# Mutating a minibinder against acyl carrier protein

The target was acyl carrier protein from Alphaproteobacteria.

Target sequence: MADTVRDTMTTTPHTKDAIRDELMRIIAREGELEPERLVPDATLDTIGIASHDLVLILMSIEETFDLYVTVDSDFADVETLDQLLNLLTERIREHQAEAAAPATA

Starting binder: SPKYAGLSAEELLAAYFFDGSSKLTARWRASMKAEIAAGRLSEEEARLQLAEMLEVRDAKAEYEANPTEETTRKLEAAKDKLRRRLAQ

Predicted structure:
Amino acid sequence: MADTVRDTMTTTPHTKDAIRDELMRIIAREGELEPERLVPDATLDTIGIASHDLVLILMSIEETFDLYVTVDSDFADVETLDQLLNLLTERIREHQAEAAAPATA
Amino acid sequence: SPKYAGLSAEELLAAYFFDGSSKLTARWRASMKAEIAAGRLSEEEARLQLAEMLEVRDAKAEYEANPTEETTRKLEAAKDKLRRRLAQ
């Protein structure tokens, strides 16, 4: 067990920009996409993410950020990469804020 | 899971998104049809994928409601099953 942790605290992003960058890396990796194709106004159809790749992307995000992502009605109107990234980033930041907060009385 | 055994891929899609007519459901359906037309996925495999996604969602809800060793094991088993299906 080289170093008792994989240093996840230093590799788990917490700012909007850092979270967004990590999400882009996950999407590019799981979707086998060139990063240059991941422009904000690209639709999910035009960048070629297959339905099973989207599931793999979500599972990888859950592992990376230690949360559960439920595909619910908030995703109903997602059409572009920017919309997907904003929704996921908001969910991740809310989760991280809850995990960092001390218990309140 | 027997809960989803009698449902078509379309019915499972509608159950997963709580709204079978949404844009996201339509996009998922179109992507699934394209994969089937390309020969990368059969209709039965699509149905099983969706059923297993619903099983993960259900196991997650059970775990959140009652975190025990058993609900943890069921959630991880459901996730592993889906991950294996998607890896083929």

Every structure described here, and every gain, loss or tie, was computed rather than measured.

## E35N, Q49N and R83M

The first mutant changed three binder helices. E35 in helix 2 grazed target S51 and H52, Q49 in helix 3 grazed target H52 and V55, and R83 in helix 4 lay against target M59 and formed a salt bridge with E63.

The way I see it, this was a large loss for predicted binding, and the starting binder remained the working design. The mutant had no reliable bound pose. Methionine cannot replace arginine's charge, so losing the bridge was a plausible cause, though the other mutations may have contributed.

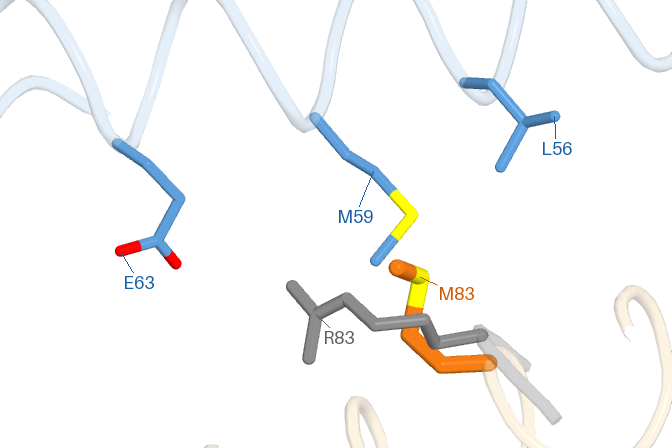
R83M overlaid on the earlier pose near target L56, M59 and E63, with the old side chain gray, the new one orange and target residues blue. Dashes in these pictures mark polar contacts in a single prediction; the discussion ignores those that don't recur across predictions.

## S31T, E35R and L82M

In binder helix 2, S31 brushed target A50 and S51, and E35 brushed S51 and H52. Binder L82, in helix 4, rested on target M59.

It would seem that these mutations left predicted affinity much lower, and they were dropped. No convincing complex emerged, so the contacts could not separate the charge reversal from the two milder swaps.

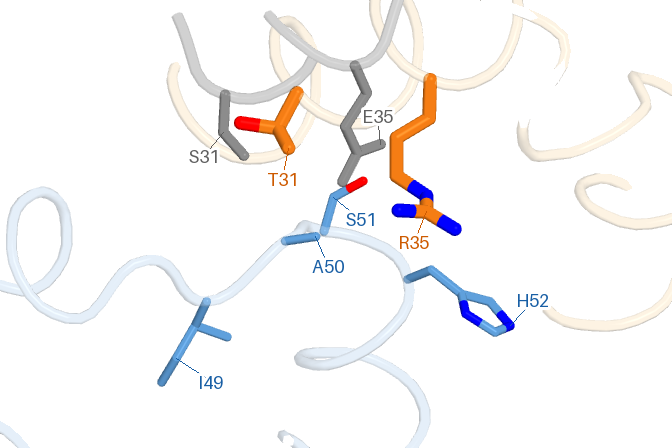
E35R and S31T beside target I49, A50, S51 and H52.

## Y16Q, R27G and W28A

Binder Y16, in helix 1, only skimmed target V71. In helix 2, R27 lay against target L44 and paired with D45, while W28 covered target S51, L54 and V55.

In summary, predicted binding went down, and the working design stood. The mutant could not be placed with confidence. Stripping away two large side chains probably cost both charge pairing and hydrophobic burial, and glycine may also have loosened the helix.

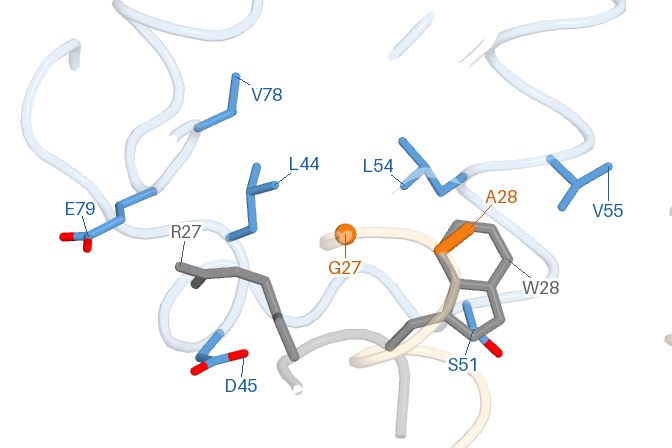
W28A and R27G overlaid on the earlier pose, with target residues including L44, D45, S51, L54 and V55.

## W28I

This mutant changed only the binder tryptophan that covered target S51, L54 and V55.

Once W28I was introduced, the modelled interaction weakened, so tryptophan stayed. There was no dependable pose to inspect, but hydrophobicity alone was apparently not enough. A short, branched isoleucine probably could not span the same surface.

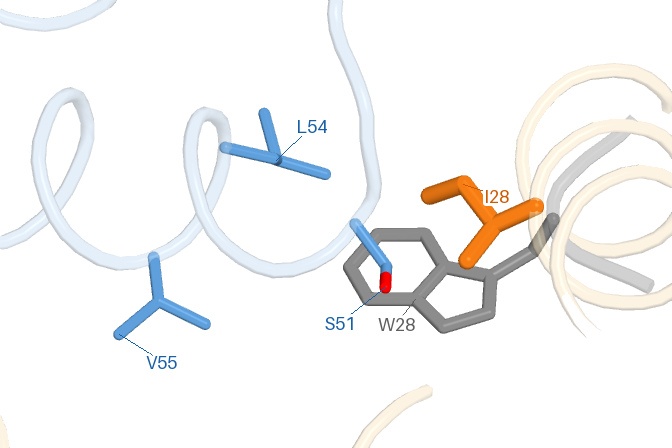
W28I beside target S51, L54 and V55.

## Q88A

Q88, the binder's last residue, sat in a loop with no lasting contact with the target.

To my eye, Q88A was a non-event for predicted binding, and it was not kept. Alanine found no steady partner either, as one might expect at a loose end. Elsewhere, binder E35 gained a hydrogen bond to target S51, without evident benefit.

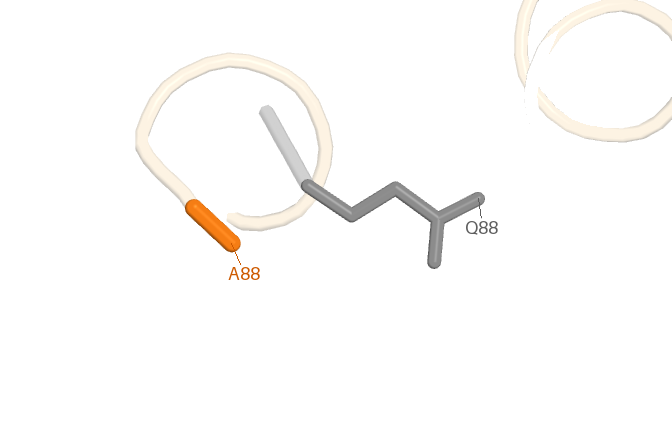
Q88A, with no target residue near enough to draw.

## W28M, Y63H and K79R

Binder W28 covered target S51, L54 and V55, Y63 in helix 3 had no regular partner, and K79 in helix 4 formed a salt bridge with target E63.

These mutations appeared to leave predicted affinity much higher, and the mutant became the working design. H63 hydrogen-bonded to target Y68, while R79 lay along target M59 and E63 and paired with E62. M28 touched only target L54, but binder L24 and T25 gained contact with target V71. The new polar contacts and arginine's longer reach may have outweighed a smaller residue at 28, although no mutation was tested alone.

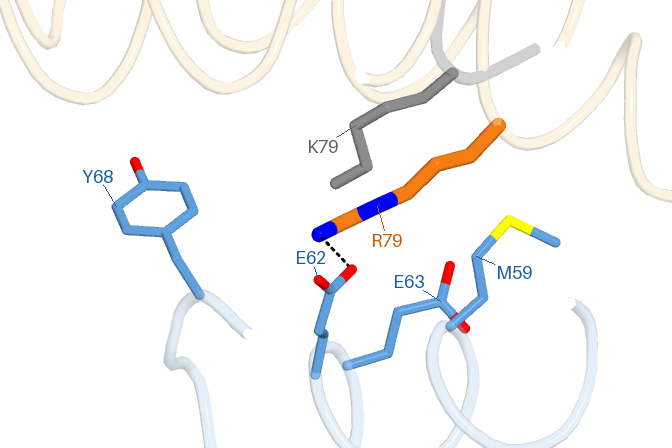
K79R among target M59, E62, E63 and Y68.

## T25F, R27G and M28G

All three positions lay in binder helix 2. T25 touched target V71, R27 met target L44 and paired with D45, and M28 rested on target L54.

The short version: predicted binding fell steeply, and the mutant was set aside. F25 still touched target V71, but G27 had no stable contact and G28 only grazed target S51. The binder shifted, and its H63 and E64 lost hold of target Y68. Adjacent glycines probably removed anchoring side chains and made the helix less stable.

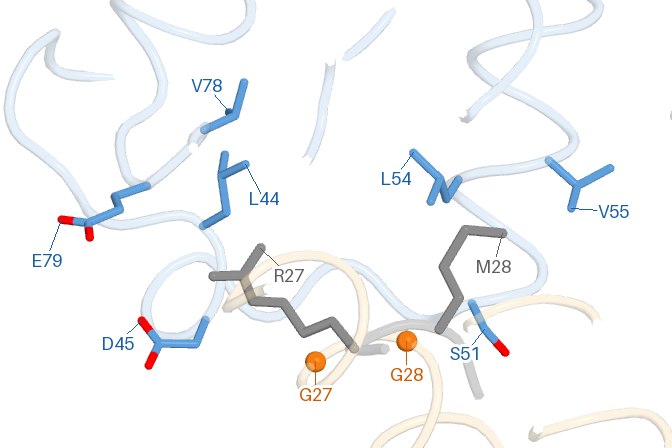
R27G and M28G, with target residues including L44, D45, S51 and L54.

## L24I and M28Y

Binder L24, in helix 2, nestled among target L54, V71 and F75, and binder M28 also touched L54.

With this pair in place, the computed interaction weakened, and neither mutation was kept. I24 retained only target F75, and Y28 met target S51 instead of L54. Binder T25 lost target V71, while loop residues F17 and F18 picked up target V71 and D72, respectively. Poorer coverage of the hydrophobic patch around L54 was a likely cause.

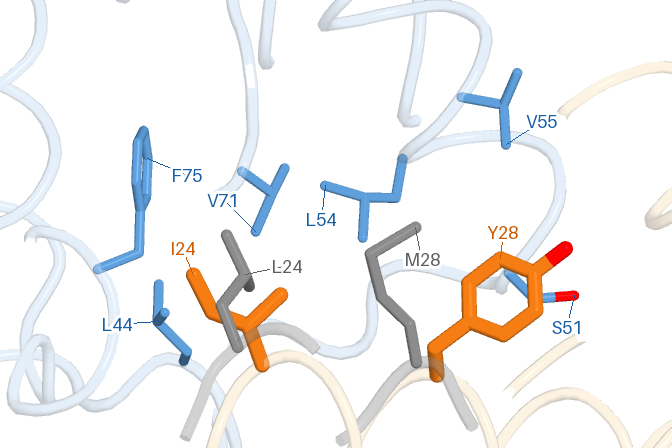
L24I and M28Y, with target residues including S51, L54, V71 and F75.

## S22Y, M32H and R79Y

Binder S22, in the loop before helix 2, touched target F75, and M32, within that helix, brushed target S51. Binder R79 lay along target M59 and E63 and paired with E62.

I read this as a heavy loss for predicted binding, so the working design stayed. No trustworthy pose was found. Removing a positive charge beside two target glutamates may have hurt, as might the extra bulk at binder position 22.

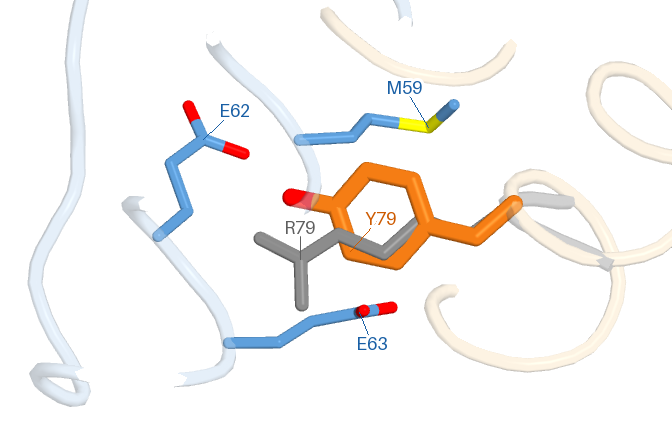
R79Y overlaid on the earlier pose near target M59, E62 and E63.

## K23S and R27K

In binder helix 2, K23 formed a salt bridge with target E79, and R27 formed one with target D45 while touching L44.

The pair seemed to leave predicted affinity about where it was, and was not adopted. K27 preserved the bridge to D45. S23 hydrogen-bonded to the target backbone at F75 and V78, and binder S31 did so at S51. Keeping the charge at 27 and adding hydrogen bonds may have offset the lost bridge to E79.

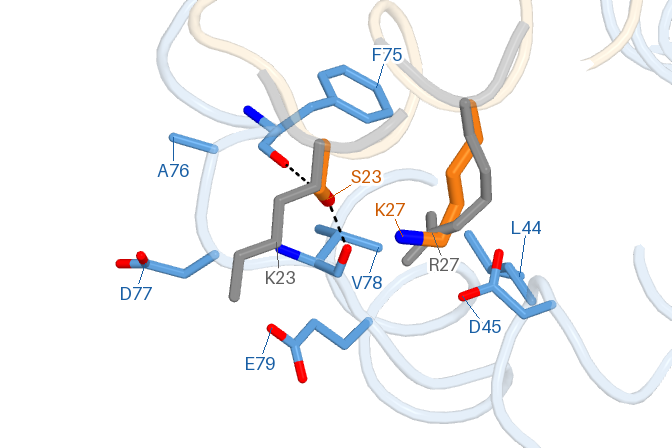
K23S and R27K, with target residues including D45, F75, V78 and E79.

## S22V

This mutation replaced the binder's loop serine, which rested against target F75.

The upshot for predicted binding was no real movement, and serine stayed. V22 touched target D72 as well as F75, while binder T25 lost target V71. The small gain and loss may have cancelled out.

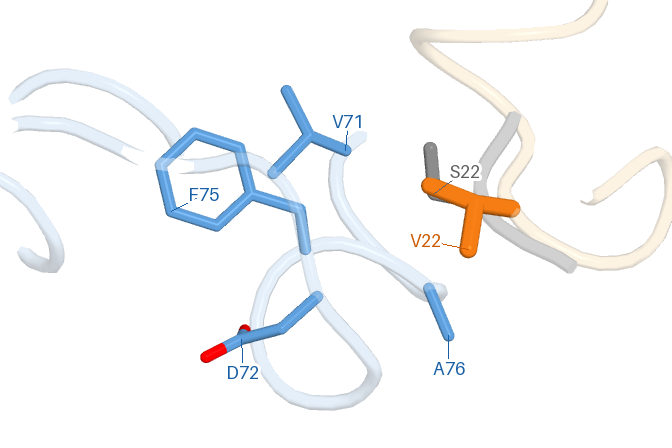
S22V near target V71, D72, F75 and A76.

## M28W and R57E

Binder M28, which touched only target L54, reverted to tryptophan. R57, in helix 3, had no persistent target contact and had its charge reversed.

Once both were introduced, the predicted interaction strengthened, and this became the working design. W28 spread across target S51, L54, V55, L58 and V71 and hydrogen-bonded to the S51 backbone. E57 sat near target E62, where like charges should repel. I suspect that the broad ring drove the gain, in line with the W28I result, but the two mutations were not separated.

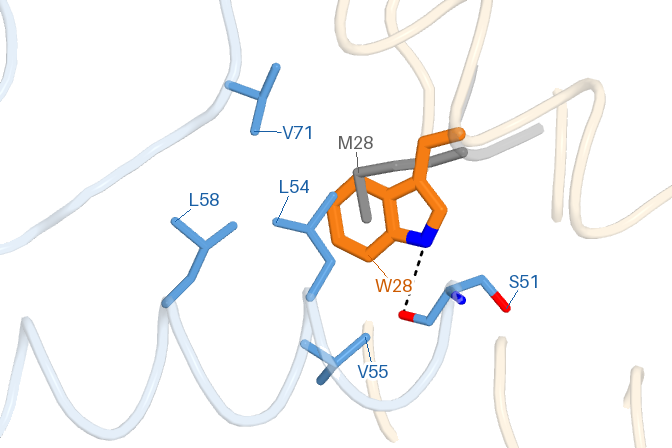
M28W among target S51, L54, V55, L58 and V71.

## L24V, S31H and R83I

Binder L24 now sat among target L44, L54, V71 and F75, and S31 skimmed target S51. Binder R83 still lay on target M59 and paired with E63.

As I see it, this was a major loss for predicted binding, and it was discarded. The binder's placement was too uncertain to read contacts. As with R83M, a salt bridge became impossible, though a shorter residue at 24 or a ring at 31 could also have mattered.

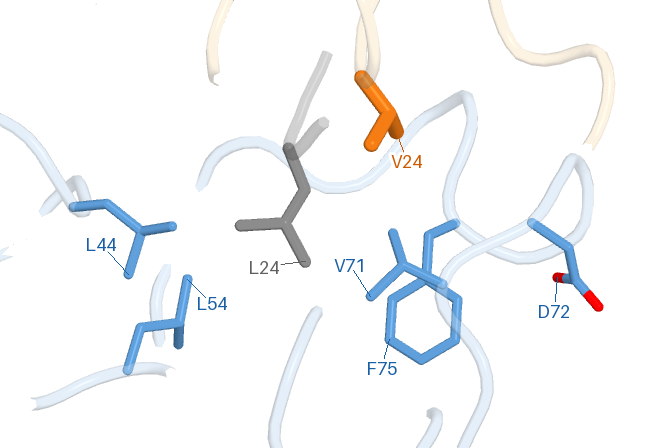
L24V overlaid on the earlier pose near target L44, L54, V71, D72 and F75.

## K23Y and K60V

Binder K23 paired with target E79. K60, in helix 3, paired with target E62, lay against Y68 and hydrogen-bonded to the V69 backbone.

It would seem that the swaps left computed affinity far lower, so both lysines stayed. Y23 touched target V78 and E79, and V60 kept target Y68, but the lysines' polar links were gone. New contacts between binder R27 and target L44 did not compensate. Since an earlier mutant had tolerated losing K23, K60V was the likelier culprit, though tyrosine may have carried its own cost.

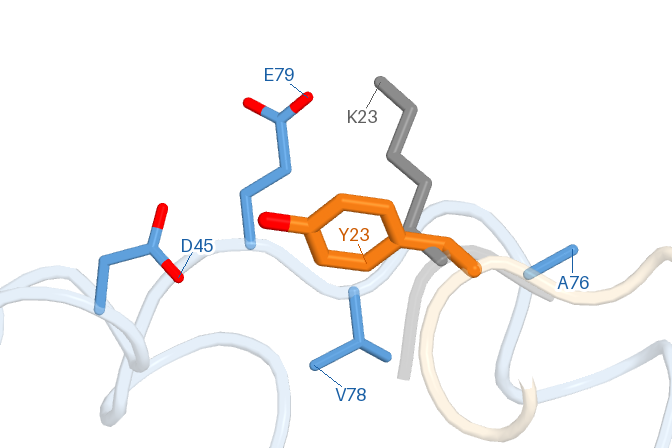
K23Y near target D45, A76, V78 and E79.

## S31L

Binder S31, in helix 2, made only glancing contact with target S51.

In brief, predicted binding went up, and S31L joined the working design. L31 settled against target A50 and S51. Nearby, binder M32 closed onto S51, E35 hydrogen-bonded to its backbone, and R27 reached target E79. Leucine suits helices and probably filled spare room at the interface's edge. Threonine and histidine, tried here only alongside other mutations, are more polar and less favorable in helices.

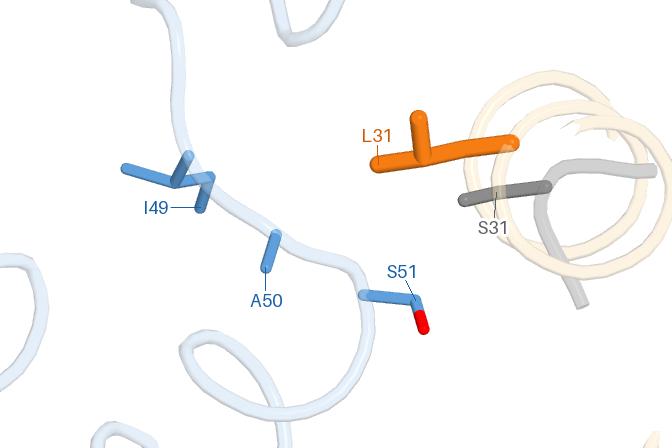
S31L beside target I49, A50 and S51.

## R27H and E35H

Binder R27 now touched target L44 and formed salt bridges with D45 and E79. Binder E35 hydrogen-bonded to the side chain and backbone of target S51.

With the histidines introduced, the modelled interaction weakened sharply, and the working design was unchanged. H27 hydrogen-bonded to target D45 but made no salt bridge, and H35 only brushed target S51. Binder L31 lost target A50, and M32 lost S51. Mostly neutral histidine probably could neither span the acidic pair nor reproduce glutamate's hydrogen bonds.

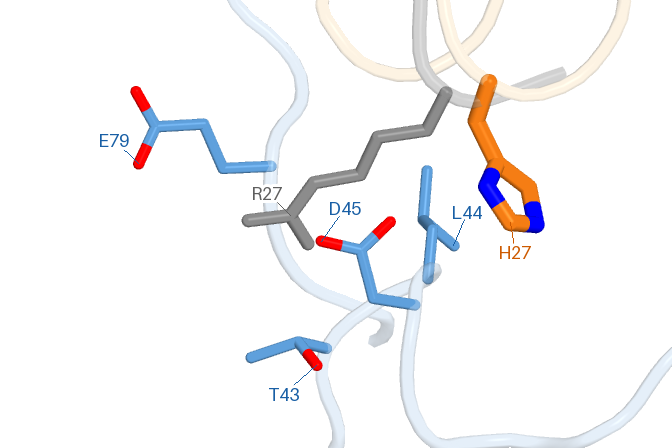
R27H near target T43, L44, D45 and E79.

## Where the mutations led

The best design carried S31L, R57E, Y63H and K79R, with W28 restored. It was predicted to bind far better than the starting binder, with a confidently modelled interface.

Final binder: SPKYAGLSAEELLAAYFFDGSSKLTARWRALMKAEIAAGRLSEEEARLQLAEMLEVEDAKAEHEANPTEETTRKLEAARDKLRRRLAQ

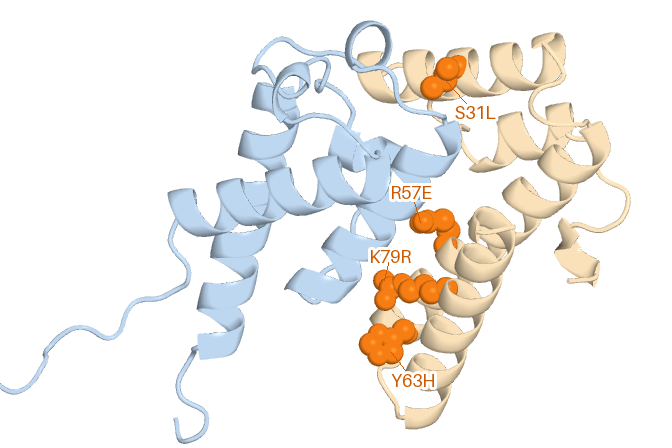
The whole final complex, with the target pale blue, the binder pale orange and side chains that differ from the start as orange spheres.

## What this target wants from a binder

The predictions favored a hydrophobic center on binder helix 2: tryptophan at 28 over target L54, V55 and L58, leucine at 24 against target F75, and leucine at 31 against target A50 and S51. Single mutations supported the choices at 28 and 31. From helix 4, L82 and L86 covered the target surface around V55, L56 and M59.

Around that center, they favored long, positive side chains facing the target's acids: binder 27 toward D45 and E79, 60 and 79 toward E62, and 83 toward E63. Hydrogen bonds from binder E35 to target S51 and from H63 to target Y68 completed the rim. This evidence came from combined mutations, and E57 may simply have been a passenger.

Binder positions 22, 23 and 88 tolerated some substitutions. The predictions argued against glycines in helix 2, a short, branched residue at 28, and combinations that removed the positive charge at 27, 60, 79 or 83.